# Nanobody edits against a molybdopterin synthase sulfur carrier subunit

The surface this nanobody covers runs from a short strand, through a glycine-rich loop, onto a helix, with neighbouring loops at its rim. It belongs to the molybdopterin synthase sulfur carrier subunit from Planctomycetota. All structures and binding outcomes here are computed predictions, not measurements.

Target sequence: MQDNAMQIDPTPLARGNATLRISLFAGMADLAGCRAVEIEWAGGSVALLRSSLAAALPAIEPLLGRSAVAVGGVYATNEATVPCDAEVAIIPPVSGG

Starting nanobody: EVQLQESGGGLVQAGGSLRLSCAASGRTSSILFMGWFRQAPGKEREFVAEIDWKKGDTYYADSVKGRFTISRDNAKNTVYLQMNSLKPEDTAVYYCAAAVAGRRVRWYWGQGTQVTVSS

Computed backbone of the complex, before any changes:
Amino acid sequence: MQDNAMQIDPTPLARGNATLRISLFAGMADLAGCRAVEIEWAGGSVALLRSSLAAALPAIEPLLGRSAVAVGGVYATNEATVPCDAEVAIIPPVSGG
Amino acid sequence: EVQLQESGGGLVQAGGSLRLSCAASGRTSSILFMGWFRQAPGKEREFVAEIDWKKGDTYYADSVKGRFTISRDNAKNTVYLQMNSLKPEDTAVYYCAAAVAGRRVRWYWGQGTQVTVSS
């Protein structure tokens, strides 16, 4: 067993929680006050991802429903699966003024 | 401080059905979603199905759509997974999971229940 690079076998790897880094663009970043947020993520739908973001960052909730979610560079529906190692971005609508 | 208890696993022949249950206890008032994940030996854990706890909307992995149905009984804080048309590749330990709101979203897990589908 590696000293610091490896979980000990009694710890169930099957139930591990990854940290998902979510990029926030344009007005979403402005509203959040940051360009990225990290959440604990085991997997699941884009719908759960939106609910998790709203819970973590209530300030973005009003814009989040109108924003696109990209997973691995591809726009995704609420029904799409977000793996725990995904690249995720939140892309708000472009304001026309 | 959410505890999850699965039940309903077992051995079933291909084409058969099983129904899993998962009861939540403890501080359950802030559950966002409950659902099921599975892990076969030597494979990574895989999302199976989940349900939005308040709205009731359901979400499925592509591999189980049309065969599995997730449902809930909010009064009992219990989620169910009806598994129909089972295949040998569905063989795995199935874990109940809950995503719970707080200052951060926290994930809670059951201990797992074995489902074995024989050919």

Numbering is sequential along each chain and follows no antibody scheme. Edits are always to the binder, and each trial is compared with the working design, the best so far.

## Trial 1: L32D/R104N/V105T

In the binder's CDR1, L32 grazes target S51. In CDR3, R104 grazes target E38 and V105 rests against target S52. The edited nanobody is expected to be a weaker binder. Its pose shifts, D32 and N104 find no steady partner, and T105 only brushes target E40 and S52. Making two greasy side chains polar probably gives up packing without gaining hydrogen bonds.

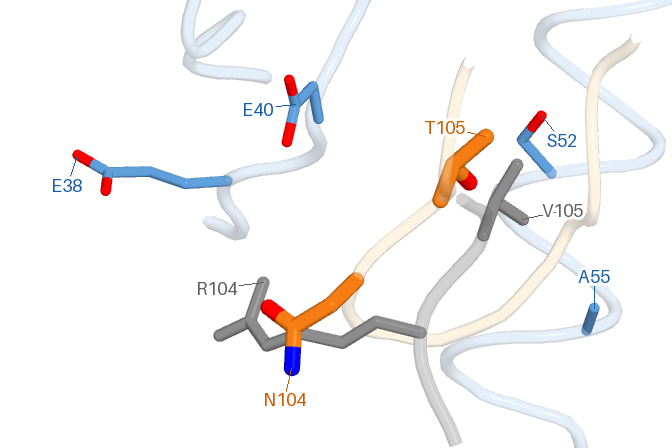
V105T and R104N near target E38, E40, S52 and A55, with old side chains gray, new ones orange and target residues blue. The close-ups each come from a single predicted structure, whose polar contacts are dashed; the description keeps to bonds found in a majority of the models.

## Trial 2: F33G/G102L

Binder F33 in CDR1 packs against target A47 and L48, while G102 in CDR3 skims target A55. This pair is expected to make a stronger binder and becomes the working design. G33 hardly reaches target L48 and L102 has no steady contact, but binder L32 now packs on target S52. Removing the ring may let CDR1 settle against the helix, though neither edit is tested alone.

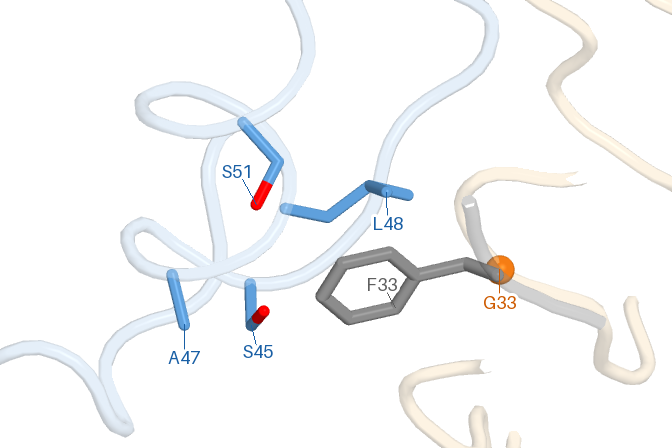
F33G beside target S45, A47, L48 and S51.

## Trial 3: L32I/E50D/A101L

Binder L32 lies on target S52 and A55, and A101 skims A55. In CDR2, E50 hydrogen-bonds to the backbone and side chain of target S45 and packs on S45 and L48. A stronger binder is expected, and all three edits are carried forward.

I32 spans target S51, S52 and A55, L101 packs on A55, and the shorter D50 keeps both hydrogen bonds. Binder D52 also gains a hydrogen bond to target S51. The helix's small side chains plausibly leave room for branched hydrophobic partners.

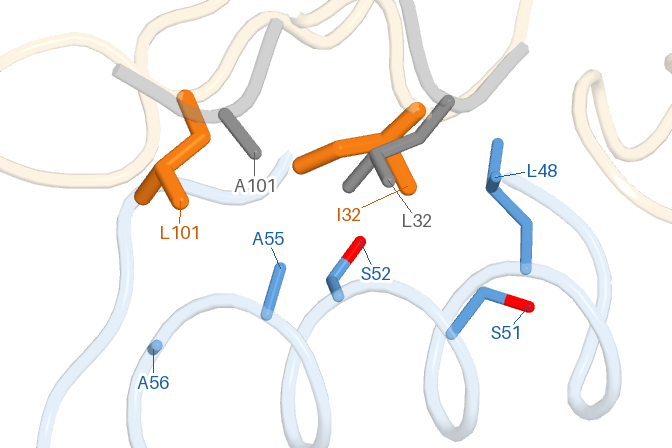
L32I and A101L with target L48, S51, S52, A55 and A56.

## Trial 4: D57G/W107T

Binder D57 in CDR2 has no steady contact. W107 in CDR3 packs on target E40, W41, A42 and L48 and hydrogen-bonds to E40, including its backbone. The variant is expected to be a much weaker binder. G57 remains out of contact, and T107 makes backbone hydrogen bonds to target N17 and E40 but loses the packing. New contacts from binder V105 to target I39 and E40 apparently cannot replace the broad indole ring.

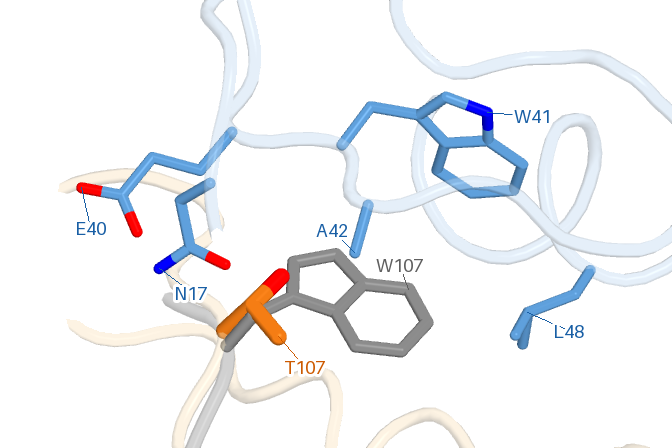
W107T among target N17, E40, W41, A42 and L48.

## Trial 5: I32L/K54R/W107D

Binder I32 covers target S51, S52 and A55, K54 in CDR2 has no steady partner, and W107 bridges the target's strand and L48. The expectation is a far weaker binder, and the model cannot place it with confidence. A likely cause is the small, charged aspartate, which would be ill suited to a partly hydrophobic site beside acidic target E40.

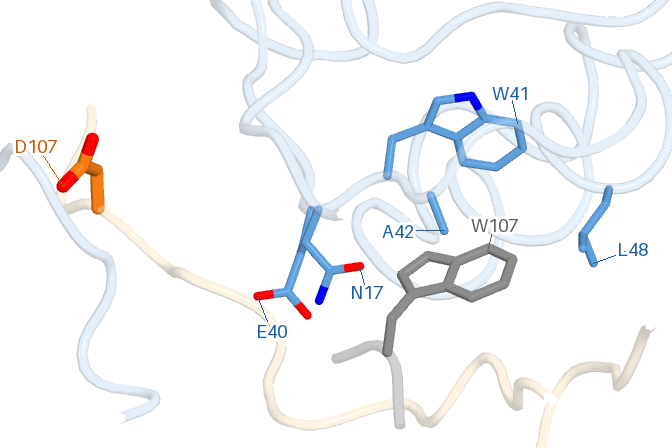
W107D, laid onto the earlier design's pose, with target N17, E40, W41, A42 and L48.

## Trial 6: I32L/D50E/W107T

These edits replace binder I32 on the target helix, D50 at target S45 and W107 on the target strand. Together they are expected to give a much weaker binder, with no reliable pose. L32 and E50 both belonged to earlier working designs, so suspicion falls mainly on losing the tryptophan.

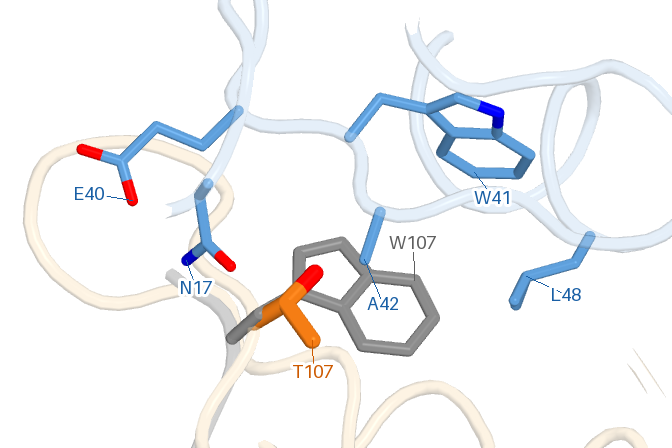
W107T shown with target N17, E40, W41, A42 and L48.

## Trial 7: D50G/Y108H

Binder D50 hydrogen-bonds to target S45 and packs on L48, whereas Y108 in CDR3 has no steady target contact. This design is expected to be a far weaker binder, and its placement is uncertain. Glycine has no side chain to accept hydrogen bonds, which could explain the result, although Y108 may also support the shape of CDR3.

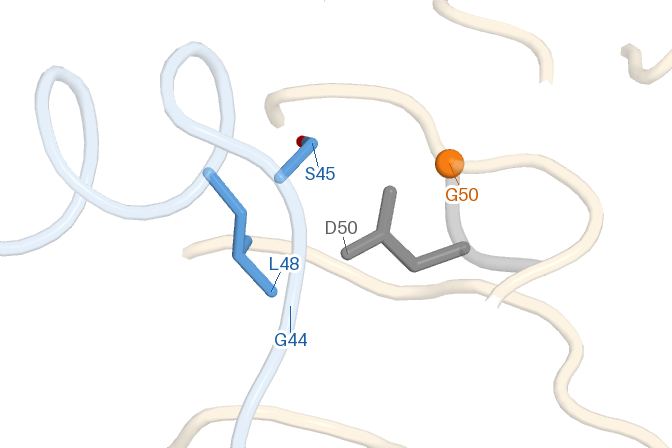
D50G next to target G44, S45 and L48.

## Trial 8: R106N/W107Y

In CDR3, binder R106 forms a salt bridge with target E40, and W107 reaches from that strand to target L48. A much weaker binder is expected. The pose moves, and N106 trades the salt bridge for a hydrogen bond and packing. Y107 still lies on target E40, W41 and A42, but misses L48 and the hydrogen bond to the E40 backbone. Tyrosine seems unable to match the indole's shape and NH donor.

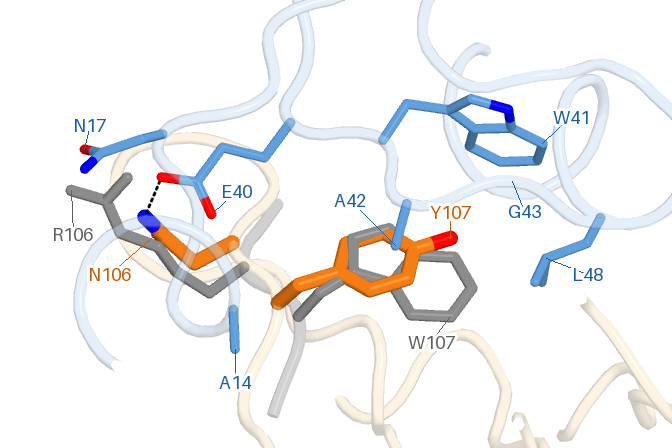
W107Y and R106N with target A14, N17, E40, W41, A42, G43 and L48.

## Trial 9: I32L/G33F/D50E

Three starting residues return, replacing binder I32 on target S51, S52 and A55, G33 just touching L48, and D50 bonded to S45. The result is expected to be a weaker binder. In a shifted pose, F33 packs on target L48 and E50 keeps the S45 bonds, but L32 holds only A55 and binder D52 loses target S51. The bulkier residues at 33 and 50 may keep the binder from seating along the helix.

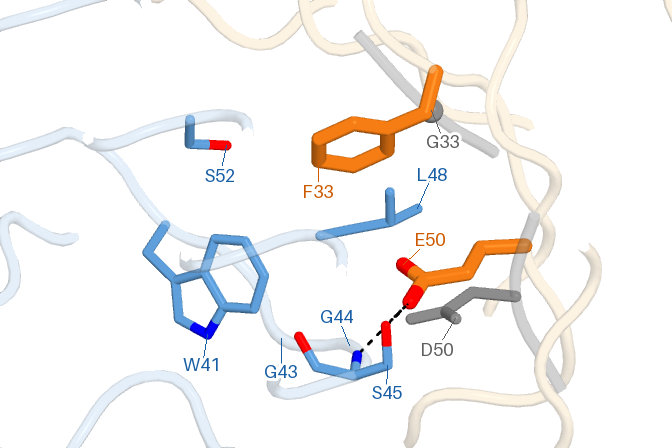
D50E and G33F near target W41, G43, G44, S45, L48 and S52.

## Trial 10: D50E/W107I

Binder D50 engages target S45 and L48, and W107 covers target E40, W41, A42 and L48. With both changed, the nanobody is expected to be a far weaker binder. E50 preserves the S45 bonds, while I107 packs only on target E40 and W41. Farther away, binder F47 and Y59 lose target T81 and N78, respectively. Hydrophobicity without the tryptophan's reach appears insufficient.

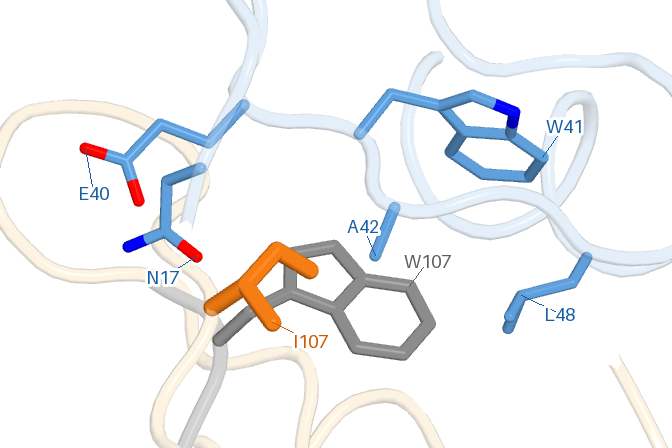
W107I with target N17, E40, W41, A42 and L48.

## Trial 11: M34V/K55D/D57G

Binder M34 in CDR1 and K55 and D57 in CDR2 have no steady contact with the target. The combination is expected to be a stronger binder and becomes the working design. The new residues make no steady contacts either, so any benefit is presumably indirect, perhaps through loop shape. Keeping D57G here also points to W107T as the problem in trial 4.

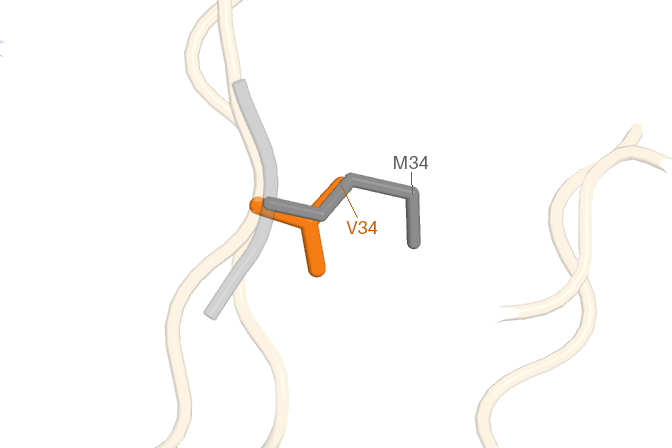
M34V, with no target residue close enough to be drawn.

## Trial 12: D50Q/D52Q/R103N

Binder D50 and D52 in CDR2 hydrogen-bond to target S45 and S51, respectively, while R103 in CDR3 has no steady partner. The expected outcome is a weaker binder. Yet both glutamines keep those bonds, Q52 adds contacts with target A47 and L48, and N103 stays free. The contacts do not explain the decline.

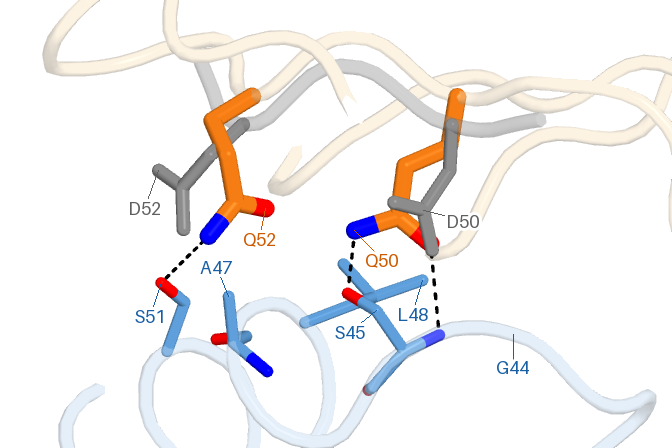
D50Q and D52Q beside target G44, S45, A47, L48 and S51.

## Trial 13: K54Q/Y59F

In the current working design, binder K54 forms a salt bridge with target E61. Y59, also in CDR2, packs on target S45, A47, N78 and E79. This variant is expected to be a weaker binder. F59 retains all that packing, but Q54 has no steady contact. The lost charge pair is the likelier cause, though the tyrosine hydroxyl may also matter.

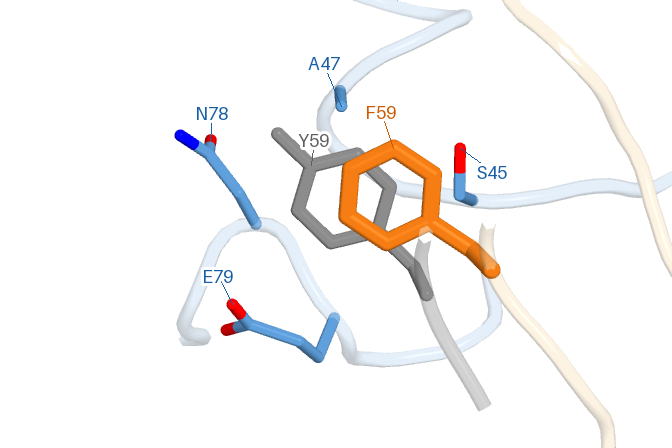
Y59F against target S45, A47, N78 and E79.

## Trial 14: D50N/R104Y/R106Q

Binder D50 bonds to target S45, R104 has no steady contact, and R106 pairs with target E40. The variant is expected to be about as strong a binder as the working design, which stays in place. N50 reproduces the aspartate's contacts, Y104 remains free, and Q106 merely grazes E40. Neither the charge at 50 nor this salt bridge appears essential, unless the edits offset one another.

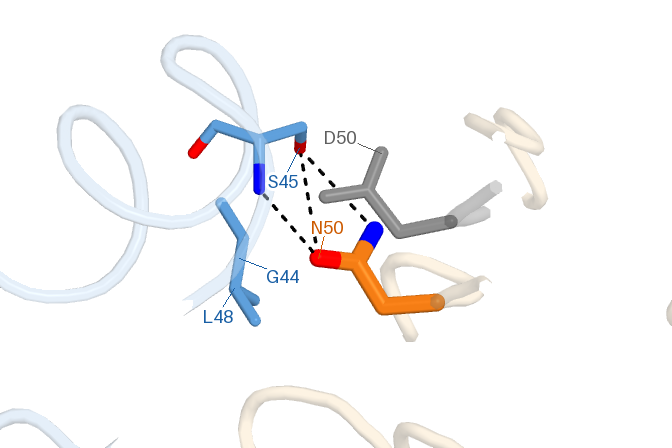
D50N with target G44, S45 and L48.

## Trial 15: G33I/L101H/W107F

Binder G33 skims target L48, L101 rests on target A55, and W107 lies along the target strand. These edits are expected to yield a much weaker binder, for which no dependable pose emerges. Phenylalanine lacks the indole's size and donor, but crowding at 33 or polarity at 101 could contribute too.

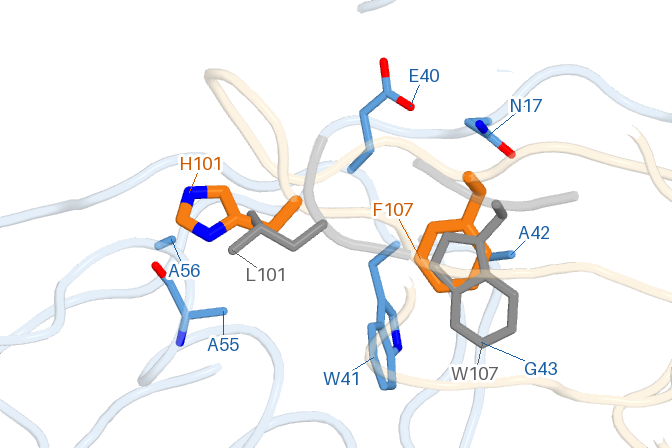
W107F and L101H with target N17, E40, W41, A42, G43, A55 and A56.

## Trial 16: D50E/W107Y

Binder D50 holds target S45, and W107 spans target E40 to A42 and L48. A far weaker binder is expected. E50 keeps the S45 bonds, while Y107 again misses target L48 and the E40 backbone. With R106 unchanged this time, the tyrosine looks like the liability shared with trial 8.

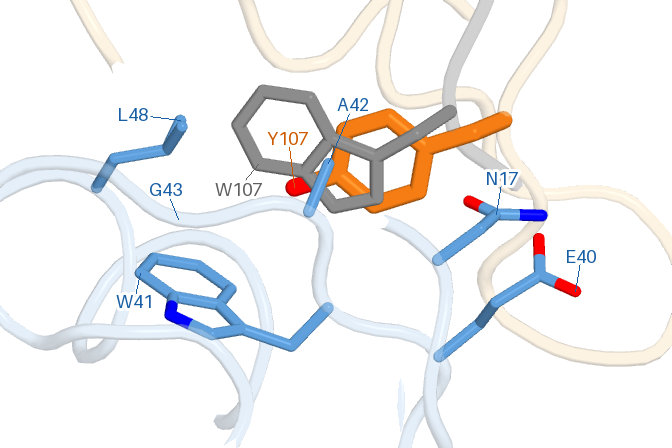
W107Y among target N17, E40, W41, A42, G43 and L48.

## Trial 17: I32E/G33N/R106L

Binder I32 packs on target S51, S52 and A55, G33 brushes L48, and R106 pairs with E40. The design is expected to be a weaker binder. N33 packs on target L48, but E32 barely meets the helix and L106 has no steady partner. Binder D52 also loses its bond to target S51. A charge at 32 probably suits this patch poorly, as trial 1 also suggests.

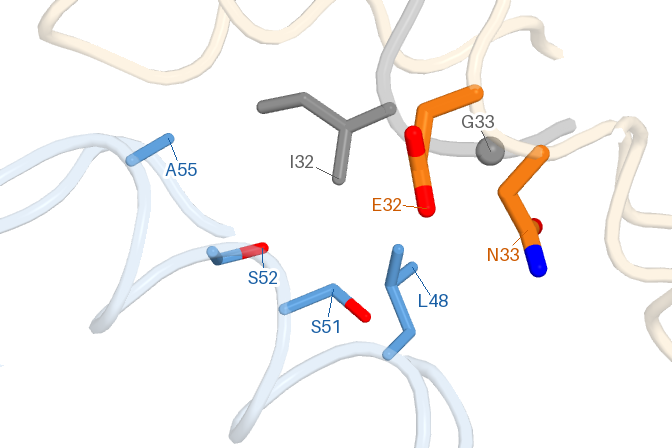
I32E and G33N near target L48, S51, S52 and A55.

## The resulting design

The best design comes from trial 11 and carries L32I/F33G/M34V/E50D/K55D/D57G/A101L/G102L. It has a confidently modelled interface and is expected to be a much stronger binder than the starting nanobody.

Final nanobody: EVQLQESGGGLVQAGGSLRLSCAASGRTSSIIGVGWFRQAPGKEREFVADIDWKDGGTYYADSVKGRFTISRDNAKNTVYLQMNSLKPEDTAVYYCAAAVLLRRVRWYWGQGTQVTVSS

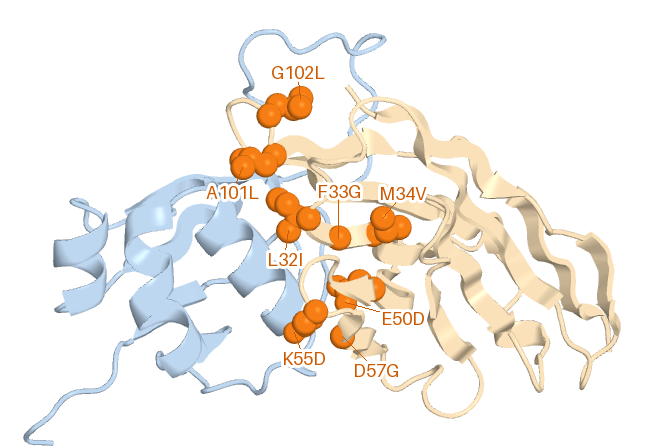
The whole final complex, with the target pale blue, the binder pale orange and side chains that differ from the start as orange spheres.

## What this target wants

The predictions most consistently favor tryptophan at binder position 107, bonded to target E40 and packed across W41, A42 and L48. Every variant replacing it is expected to be a far weaker binder, even with another aromatic, although each also carries other edits.

At target S45, the predictions favor a short hydrogen-bond acceptor at binder position 50, aspartate or perhaps asparagine. Along the helix they favor hydrophobic I32 and L101, glycine at 33, and D52 bonded to target S51. Binder K54 seems worth keeping opposite target E61, while R106 looks more negotiable.

Binder Y59 supplies an aromatic face to target S45, A47, N78 and E79. Framework residues F37, F47 and W109 cover the target's loops, though no trial tests them.

The predictions argue against replacing W107, removing the side chain at 50, placing an acid at 32 or adding bulk at 33. Because the edits come in groups, these remain inferences about individual positions.